# Tuning a minibinder against a ClbS/DfsB family protein

The surface this binder covers is a patch of aromatic side chains and small polar groups, spread over helices and loops and bordered by arginines and lysines. It belongs to a ClbS/DfsB family four-helix bundle protein from Bacillaceae. The 76-residue minibinder meets it with three helices and a loop.

Target sequence: MARPQNKEDLIQASNDHFAELFQRIQSIPEPLRTNEFEFPGLNRSIRDLICHLHEWHLFLENWYTTGMNGEKPAMPAEGYTWRTTPDLNRSIQEKYSRTELSVGIDLVKESHERMMELIESHTNEELFTKKYYKWPGTSSLGAYFVSNTSSHYVWANKIIKKYENHLKRNKVSHKN

Starting binder: MDDMDEYFAKYERKYQKLSEIVRRFARPSDGDPIDDEELDQALQDMFMFFEMEFDEDDDEDDLEEFFNYYINDFFR

Co-folded model of the target and the binder:
């Protein structure tokens, strides 16, 4: 799906990619949904991925609330820079390390709905006119939402697809 | 190197390369440079897009294509 360039396409793409993510999770047998991935990476499980998506929703909402009040948000988060994002992501993984998968699913569904509410509350002009608001840098508020919803879900879905493929290869290996 | 050290090292290389790409665009050899405030804003946008969208499995050689994808949407 092409990168959304307007409000209607953003809403459609975000909901479609979110649904695709959960359809893929549901296609994995339930006992295997909680396993750690066999390949390297910071996020070691499906729970880690969806809690990561959830926390970045909360960061975006914080940037949004701060920016809309006329202040410059601390991006990506207070005490971090984009160079130190790996430390931030590690802290996110640790924050949710004891969160049950079912709880993580509820959390990300709630924050996804919050993202959609924020998008819906703006006009197409407010979302996709570059520099309409000062705090999203040289781009648009809509571009920030595209990245944090639609595009971020595609990223997560690719990792879960990789896990799904590893499960299939291991099944074939064990039968031989 | 354990998996966490490798993750950090890979990120640092990609961060440095993407920064170099953005700064090279801002300081062209045959044109006028972008002012410092616009460069700072471009870096912020590009790293936000990178965090959300760049495939962890892609290497730093793909970063030029990544940047070029966004350059026409955000800087023209």
């Amino acid at each position: 799906m092409a990168r959304p360039q307007n409000k209607e396409d953003l809403i459609q793409a975000s909901n479609d990619h979110f649904a695709e993510l959960f359809q893929r999770i549901q296609s994995i047998p339930e006992p295997l949904r909680t396993n750690e991935f066999e390949f390297p990476g910071l996020n070691r499980s499906i729970r880690d991925l969806i809690c990561h998506l959830h926390e970045w929703h909360l960061f975006l909402e914080n940037w949004y609330t701060t920016g809309m009040n006329g202040e410059k948000p601390a991006m990506p988060a207070e005490g971090y820079t984009w160079r130190t994002t790996p430390d931030l992501n590690r802290s996110i993984q640790e924050k949710y390390s004891r969160t049950e998968l079912s709880v993580g699913i509820d959390l990300v569904k709630e924050s996804h709905e919050r993202m959609m509410e924020l998008i819906e509350s703006h006009t197409n002009e407010e979302l996709f006119t570059k520099k309409y608001y000062k705090w999203p840098g040289t781009s648009s508020l809509g571009a920030y939402f595209v990245s944090n919803t639609s595009s971020h879900y595609v990223w997560a879905n690719k990792i879960i697809k990789k896990y799904e493929n590893h499960l299939k290869r291991n099944k074939v290996s064990h039968k031989n | 190197m354990d998996d966490m050290d490798e993750y950090f090292a890979k990120y640092e290389r990609k961060y440095q390369k993407l920064s170099e790409i953005v700064r090279r665009f801002a300081r062209p050899s045959d044109g006028d440079p972008i002012d410092d405030e616009e460069l700072d804003q471009a870096l912020q946008d590009m790293f936000m897009f990178f965090e959300m969208e760049f495939d962890e499995d892609d290497d730093e050689d793909d970063l030029e294509e990544f940047f070029n994808y966004y350059i026409n949407d955000f800087f023209r």

All structures and binding effects described here are computed predictions, not experimental findings. Each step mutates the baseline, the best design so far, and is judged against it. Mutated residues are always the binder's, and the partners they touch are the target's.

## Step 1: F8W/M48A/Y70R

Phe8 in helix 1 rests on target Pro86, Asp87 and Arg90. Met48 in helix 2 nestles among Trp63, Trp82, Tyr144 and Ser147, and Tyr70 in helix 3 hydrogen-bonds to Arg3.

The variant ranks far lower than the starting design. Trp8 gains a hydrogen bond to Asp87, but Ala48 reaches only Trp82, and Arg70 puts positive charge beside Arg3. Lost packing and repulsion are both plausible causes.

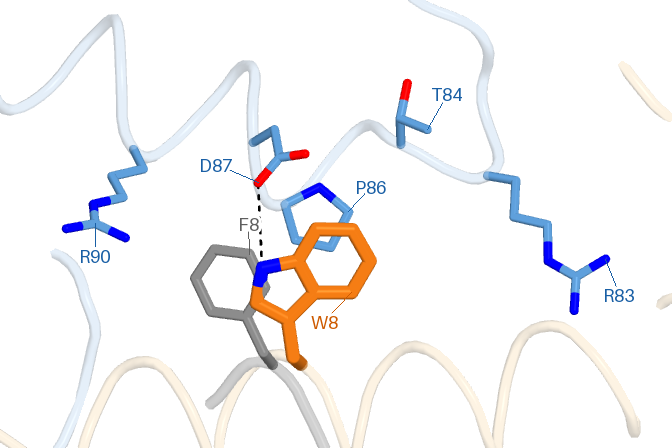
F8W near target Pro86, Asp87 and Arg90, with the old side chain gray, the new one orange and target residues blue. The close-ups each come from a single predicted structure, whose polar contacts are dashed; the text follows the consensus of the predictions, so the two can differ.

## Step 2: M48N/M52Q/F74Y

Met48 sits in its aromatic cluster, nearby Met52 contacts target Trp56, Ser147, Asn148 and His152, and Phe74 in helix 3 touches Ala143.

These mutations are predicted to destabilize the complex greatly. Asn48 retains only Trp82, Gln52 loses Asn148, and Tyr74 hydrogen-bonds to Thr138. Polar amides probably suit the aromatic surface less well than flexible, nonpolar methionines, though no mutation is tested separately.

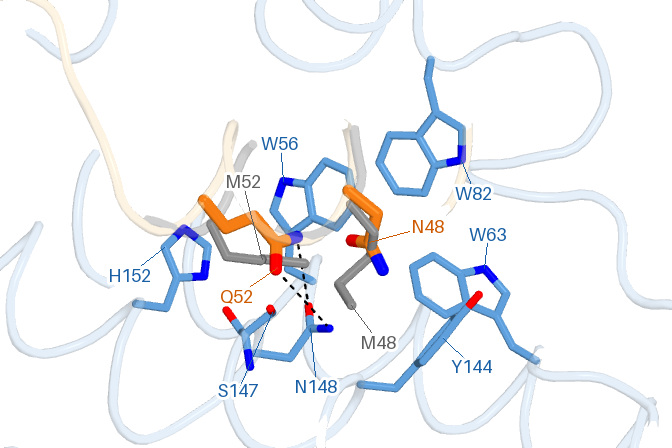
M52Q and M48N among target Trp56, Trp63, Trp82 and Tyr144.

## Step 3: M4L

Met4, near the start of helix 1, leans on target Leu42.

With leucine here, the design ranks higher and becomes the baseline. Leu4 lies against Arg90 instead. Leucine favors helices and has less flexibility to lose on binding, which may help, but the exchange of partners offers no clear explanation.

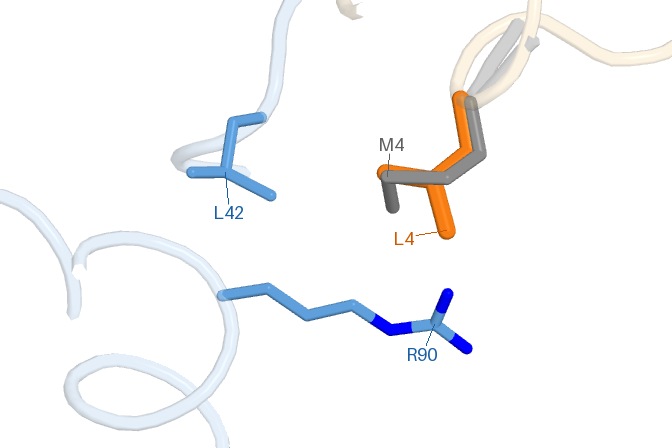
M4L with target Leu42 and Arg90.

## Step 4: Y11D

Tyr11 in helix 1 hydrogen-bonds to the backbone of target Trp82 and lays its ring against Arg83, Thr85 and Pro86.

Aspartate ranks far lower, and the binder can no longer be placed reliably. A short, charged side chain presumably supplies neither the ring's packing nor the hydroxyl's reach.

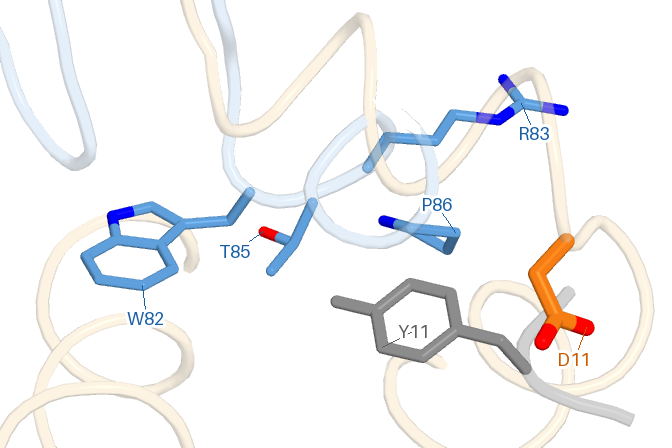
Y11D, overlaid on the baseline's pose, beside target Trp82, Arg83, Thr85 and Pro86.

## Step 5: Y11F

This mutation removes only the hydroxyl that links Tyr11 to the backbone of target Trp82.

The prediction is a strongly destabilized complex. Phe11 still touches Arg83 and Pro86, but the hydrogen bond and the Thr85 contact disappear. The ring alone seems insufficient, suggesting that the hydroxyl anchors this helix.

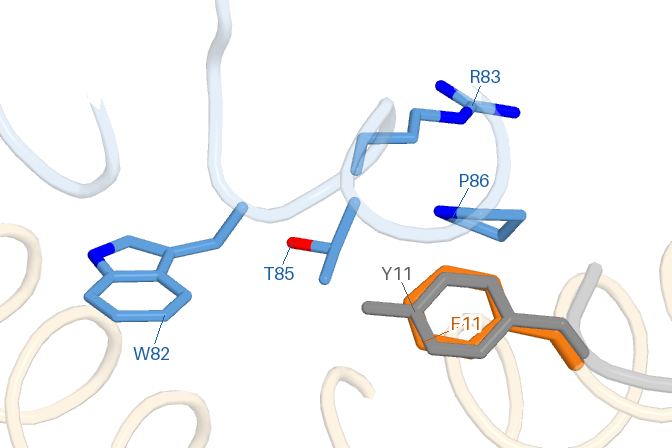
Y11F beside target Trp82, Arg83, Thr85 and Pro86.

## Step 6: Q44N

Gln44 in helix 2 rests against target Met75. Asparagine carries the same amide on a shorter arm.

The design ranks lower, so the baseline stands. Asn44 gives up Met75 and hydrogen-bonds to Trp82 and Tyr144. Polar groups must shed water to pair, so the new bonds may not repay the lost packing.

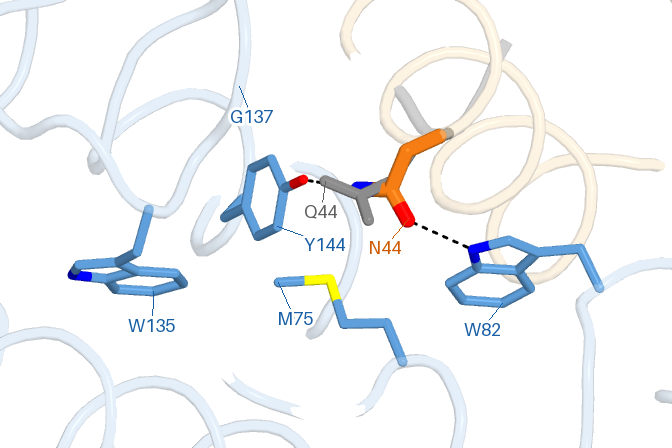
Q44N near target Met75, Trp82 and Tyr144.

## Step 7: D45G/E51D/E53Q

In helix 2, Asp45 hydrogen-bonds to target Thr138, Ser139 and Tyr144. Glu51 bonds to Asn89 and touches Trp56 and Thr85, while Glu53 forms a salt bridge with Arg3 and bonds to Ser147 and Ser151.

Together the replacements rank far lower. Gly45 only grazes Ser139, Asp51 takes over Glu53's former partners, and Gln53 moves to Trp56. This suggests that the helix has shifted, perhaps for want of the Asp45 network.

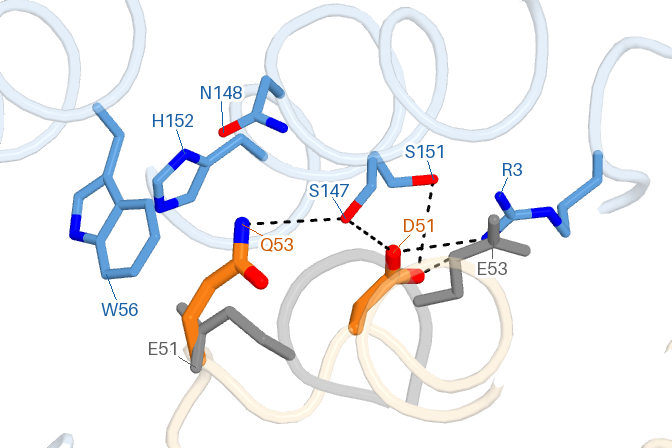
E53Q and E51D near target Arg3, Trp56, Ser147 and Ser151, with the old binder overlaid on the new pose.

## Step 8: F8R

Phe8 spreads its ring over target Pro86, Asp87 and Arg90.

Arginine is predicted to destabilize the complex. Arg8 keeps Pro86 and forms a salt bridge with Asp87, but leaves Arg90. An ion pair competing with water may be worth less here than the phenyl ring's fit.

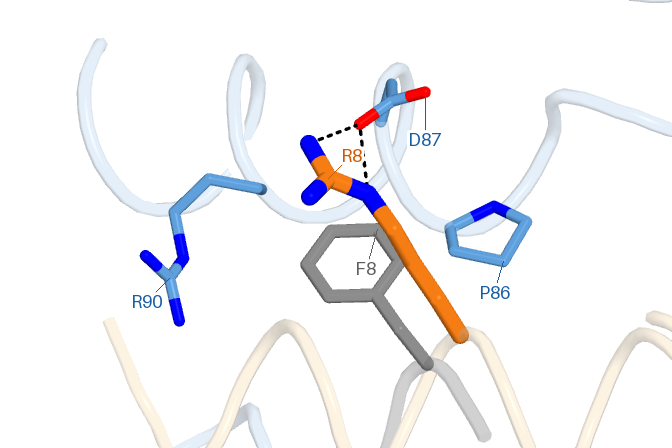
F8R with target Pro86, Asp87 and Arg90.

## Step 9: N72K

Asn72 in helix 3 hydrogen-bonds through its backbone to target Lys130.

The lysine variant ranks far lower. The backbone bond survives, so the contacts do not account for the drop. Added positive charge near a basic surface is one possibility.

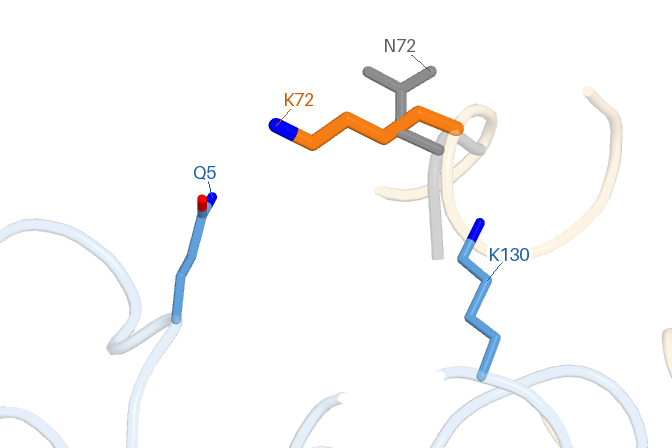
N72K with target Gln5 and Lys130.

## Step 10: D55R

Asp55, in the loop after helix 2, forms a salt bridge with target Lys158.

Reversing the charge is predicted to destabilize the complex severely. Arg55 lies against Trp155 and Lys158, and the switch from attraction to repulsion likely outweighs that packing.

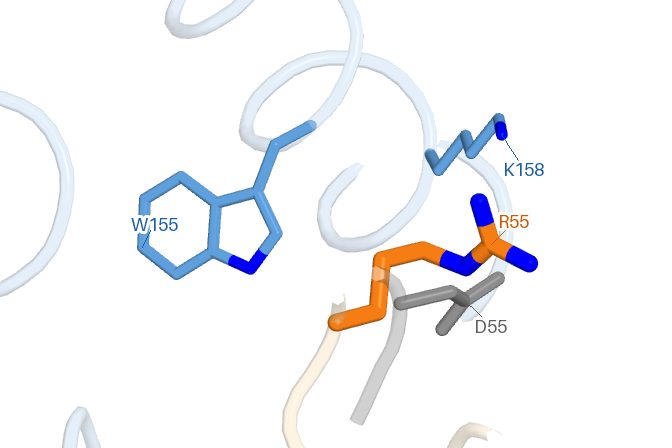
D55R beside target Trp155 and Lys158.

## Step 11: Y11W/Q44W/D45L

Tyr11 bonds to the target's Trp82 backbone, Gln44 touches Met75, and Asp45 bonds to Thr138, Ser139 and Tyr144.

This combination ranks far lower and yields no dependable binding arrangement. Leucine's side chain cannot reproduce aspartate's hydrogen bonds, and the tryptophans may be too bulky, but their effects cannot be separated.

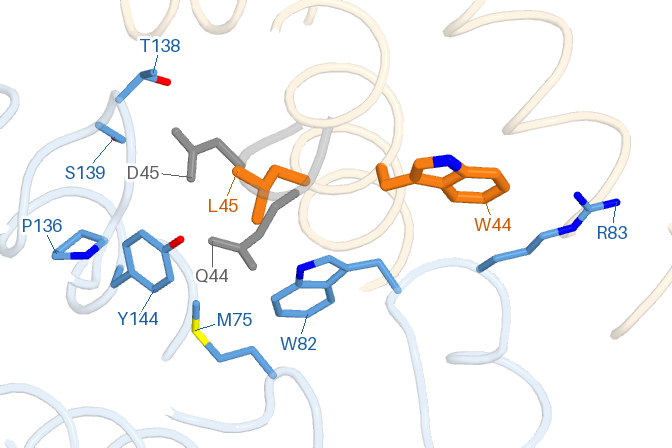
D45L and Q44W with target Met75, Trp82, Thr138 and Tyr144.

## Step 12: Q16Y/Q44D/N72K

Gln16 in helix 1 just brushes target Arg83, Gln44 contacts Met75, and Asn72's backbone bonds to Lys130.

A large destabilization is predicted. Neither Tyr16 nor Lys72 holds a consistent contact, and Asp44 scarcely reaches Trp82. Since N72K alone ranks far lower, it could be enough to explain the result.

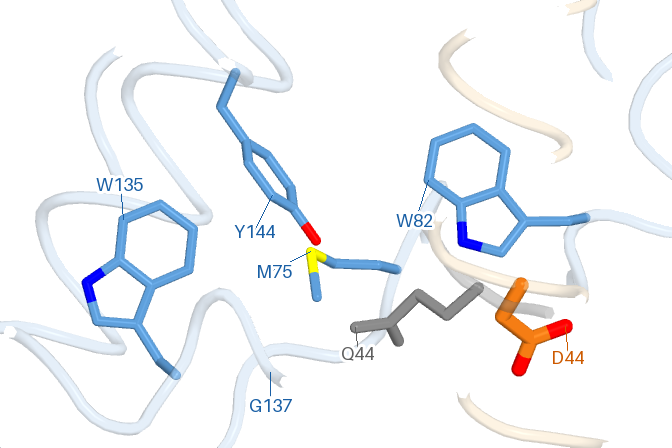
Q44D near target Met75, Trp82 and Tyr144.

## Step 13: D57Y

Asp57, another acidic loop residue, pairs with target Lys162.

Tyrosine leaves the design ranking far lower. Tyr57 finds no lasting partner, while binder Gln44 loses Met75 and binder Glu53 loses Ser147. The salt bridge may therefore help position the wider interface.

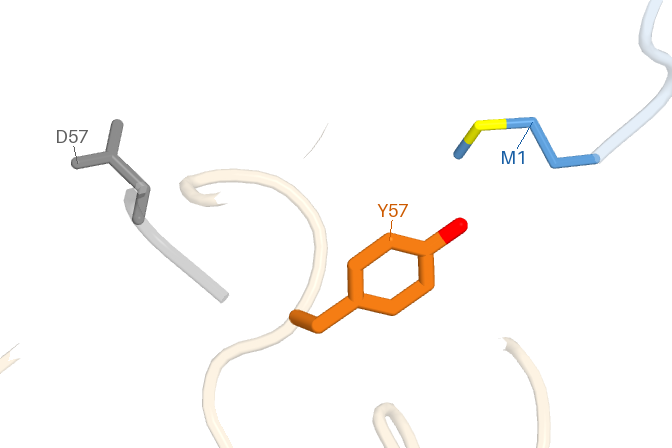
D57Y with target Met1, the old binder overlaid on the new pose.

## Step 14: E12R/F47A/M52S

Glu12 in helix 1 pairs with target Arg83. In helix 2, Phe47 leans on Trp82, and Met52 lies among Trp56, Ser147, Asn148 and His152.

The variant ranks far lower, and its placement is uncertain. Charge reversal near Arg83 and the shrinking of large nonpolar side chains could each contribute.

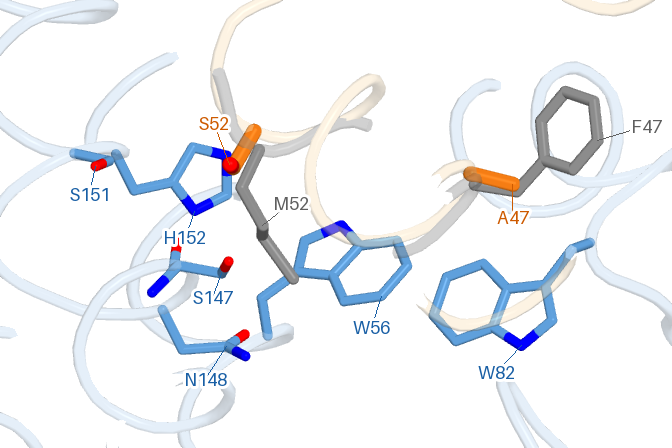
M52S and F47A with target Trp56, Trp82 and His152.

## Step 15: Q44I

Gln44, the partner of target Met75, becomes nonpolar isoleucine, which branches close to the backbone.

This is predicted to destabilize the complex markedly. Ile44 contacts Trp82 instead, and binder Glu53 loses its hold on Ser147. The position may need both a polar tip and a shape that reaches Met75.

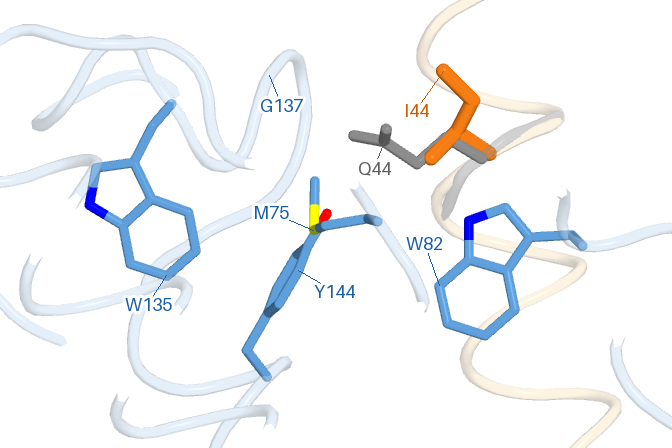
Q44I near target Met75, Trp82 and Tyr144.

## Step 16: L4Y/Q44Y/F74L

Leu4 rests on target Arg90 and Gln44 on Met75, while Phe74 only skims Lys130 and Thr138 in this baseline.

The design ranks far lower, with no trustworthy model of its contacts. Tyr44 might crowd the target's aromatic residues, although the other mutations could also be responsible.

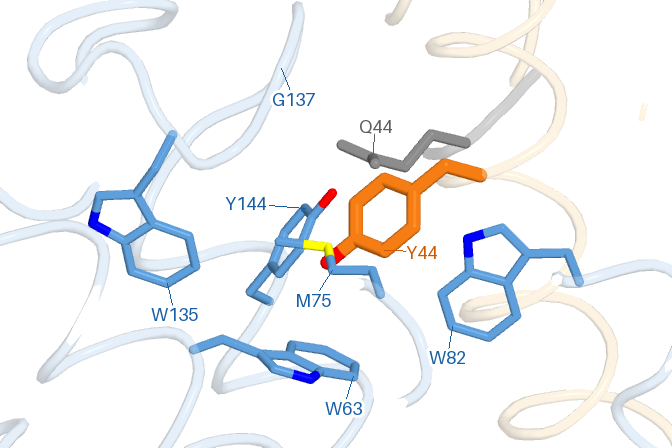
Q44Y, overlaid on the baseline's pose, among target Trp63, Met75, Trp82 and Tyr144.

## Step 17: Q44N/E51Q/F74I

Gln44 touches target Met75, Glu51 bonds to Asn89 beside Trp56 and Thr85, and Phe74 sits loosely by Lys130 and Thr138.

These mutations are predicted to stabilize the complex and are carried forward. Asn44 bonds to Trp82 and Tyr144, this time keeping Met75. Gln51 retains the Asn89 bond and lies against Trp56 and Trp82, and Ile74's backbone bonds to Thr138.

A neutral amide may sit beside tryptophans more comfortably than a charge does. Because Q44N alone ranks lower, the gain appears to need at least one of its companions, but which remains unresolved.

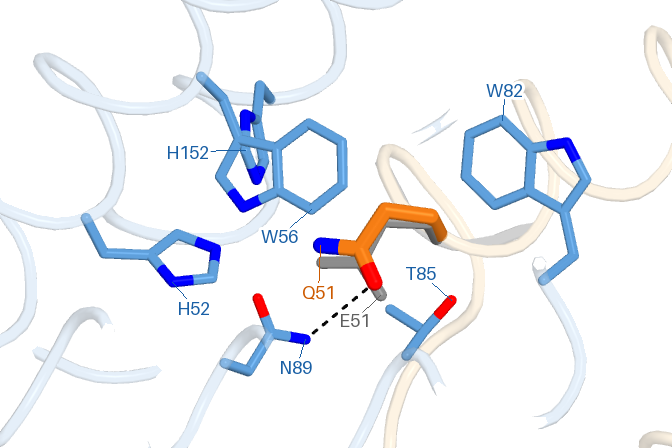
E51Q among target Trp56, Trp82, Thr85 and Asn89.

## The resulting design: M4L/Q44N/E51Q/F74I

The best design combines steps 3 and 17. It ranks far higher than the start, and its interface is predicted with confidence.

Final binder: MDDLDEYFAKYERKYQKLSEIVRRFARPSDGDPIDDEELDQALNDMFMFFQMEFDEDDDEDDLEEFFNYYINDIFR

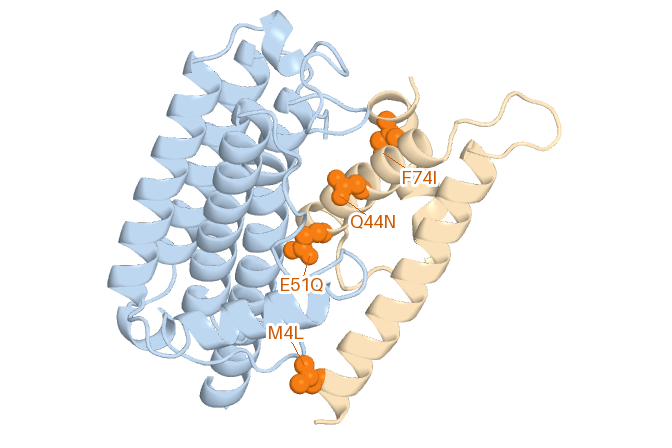
The final complex, with the target pale blue, the binder pale orange and the mutated side chains as orange spheres.

## What this target wants from a binder

The predictions favor large nonpolar side chains on helix 2, where binder Phe47, Met48 and Met52 cover the target's aromatic patch. Around them, binder Asp45 bonds to the target's Thr138 and Ser139 loop, and Glu53 pairs with target Arg3. The amides Asn44 and Gln51 are favored as a set with Ile74.

On binder helix 1, the preference is for tyrosine at position 11, hydroxyl included, phenylalanine at 8 and leucine at 4. Acidic residues at 55 and 57, and probably 12, complement the target's basic border.

The predictions disfavor positive charge at binder positions 8, 55 and 72, and isoleucine at 44. Evidence from combined mutations also argues, less firmly, against small or polar residues at 48 and 52, aromatic rings at 44, and replacing Asp45.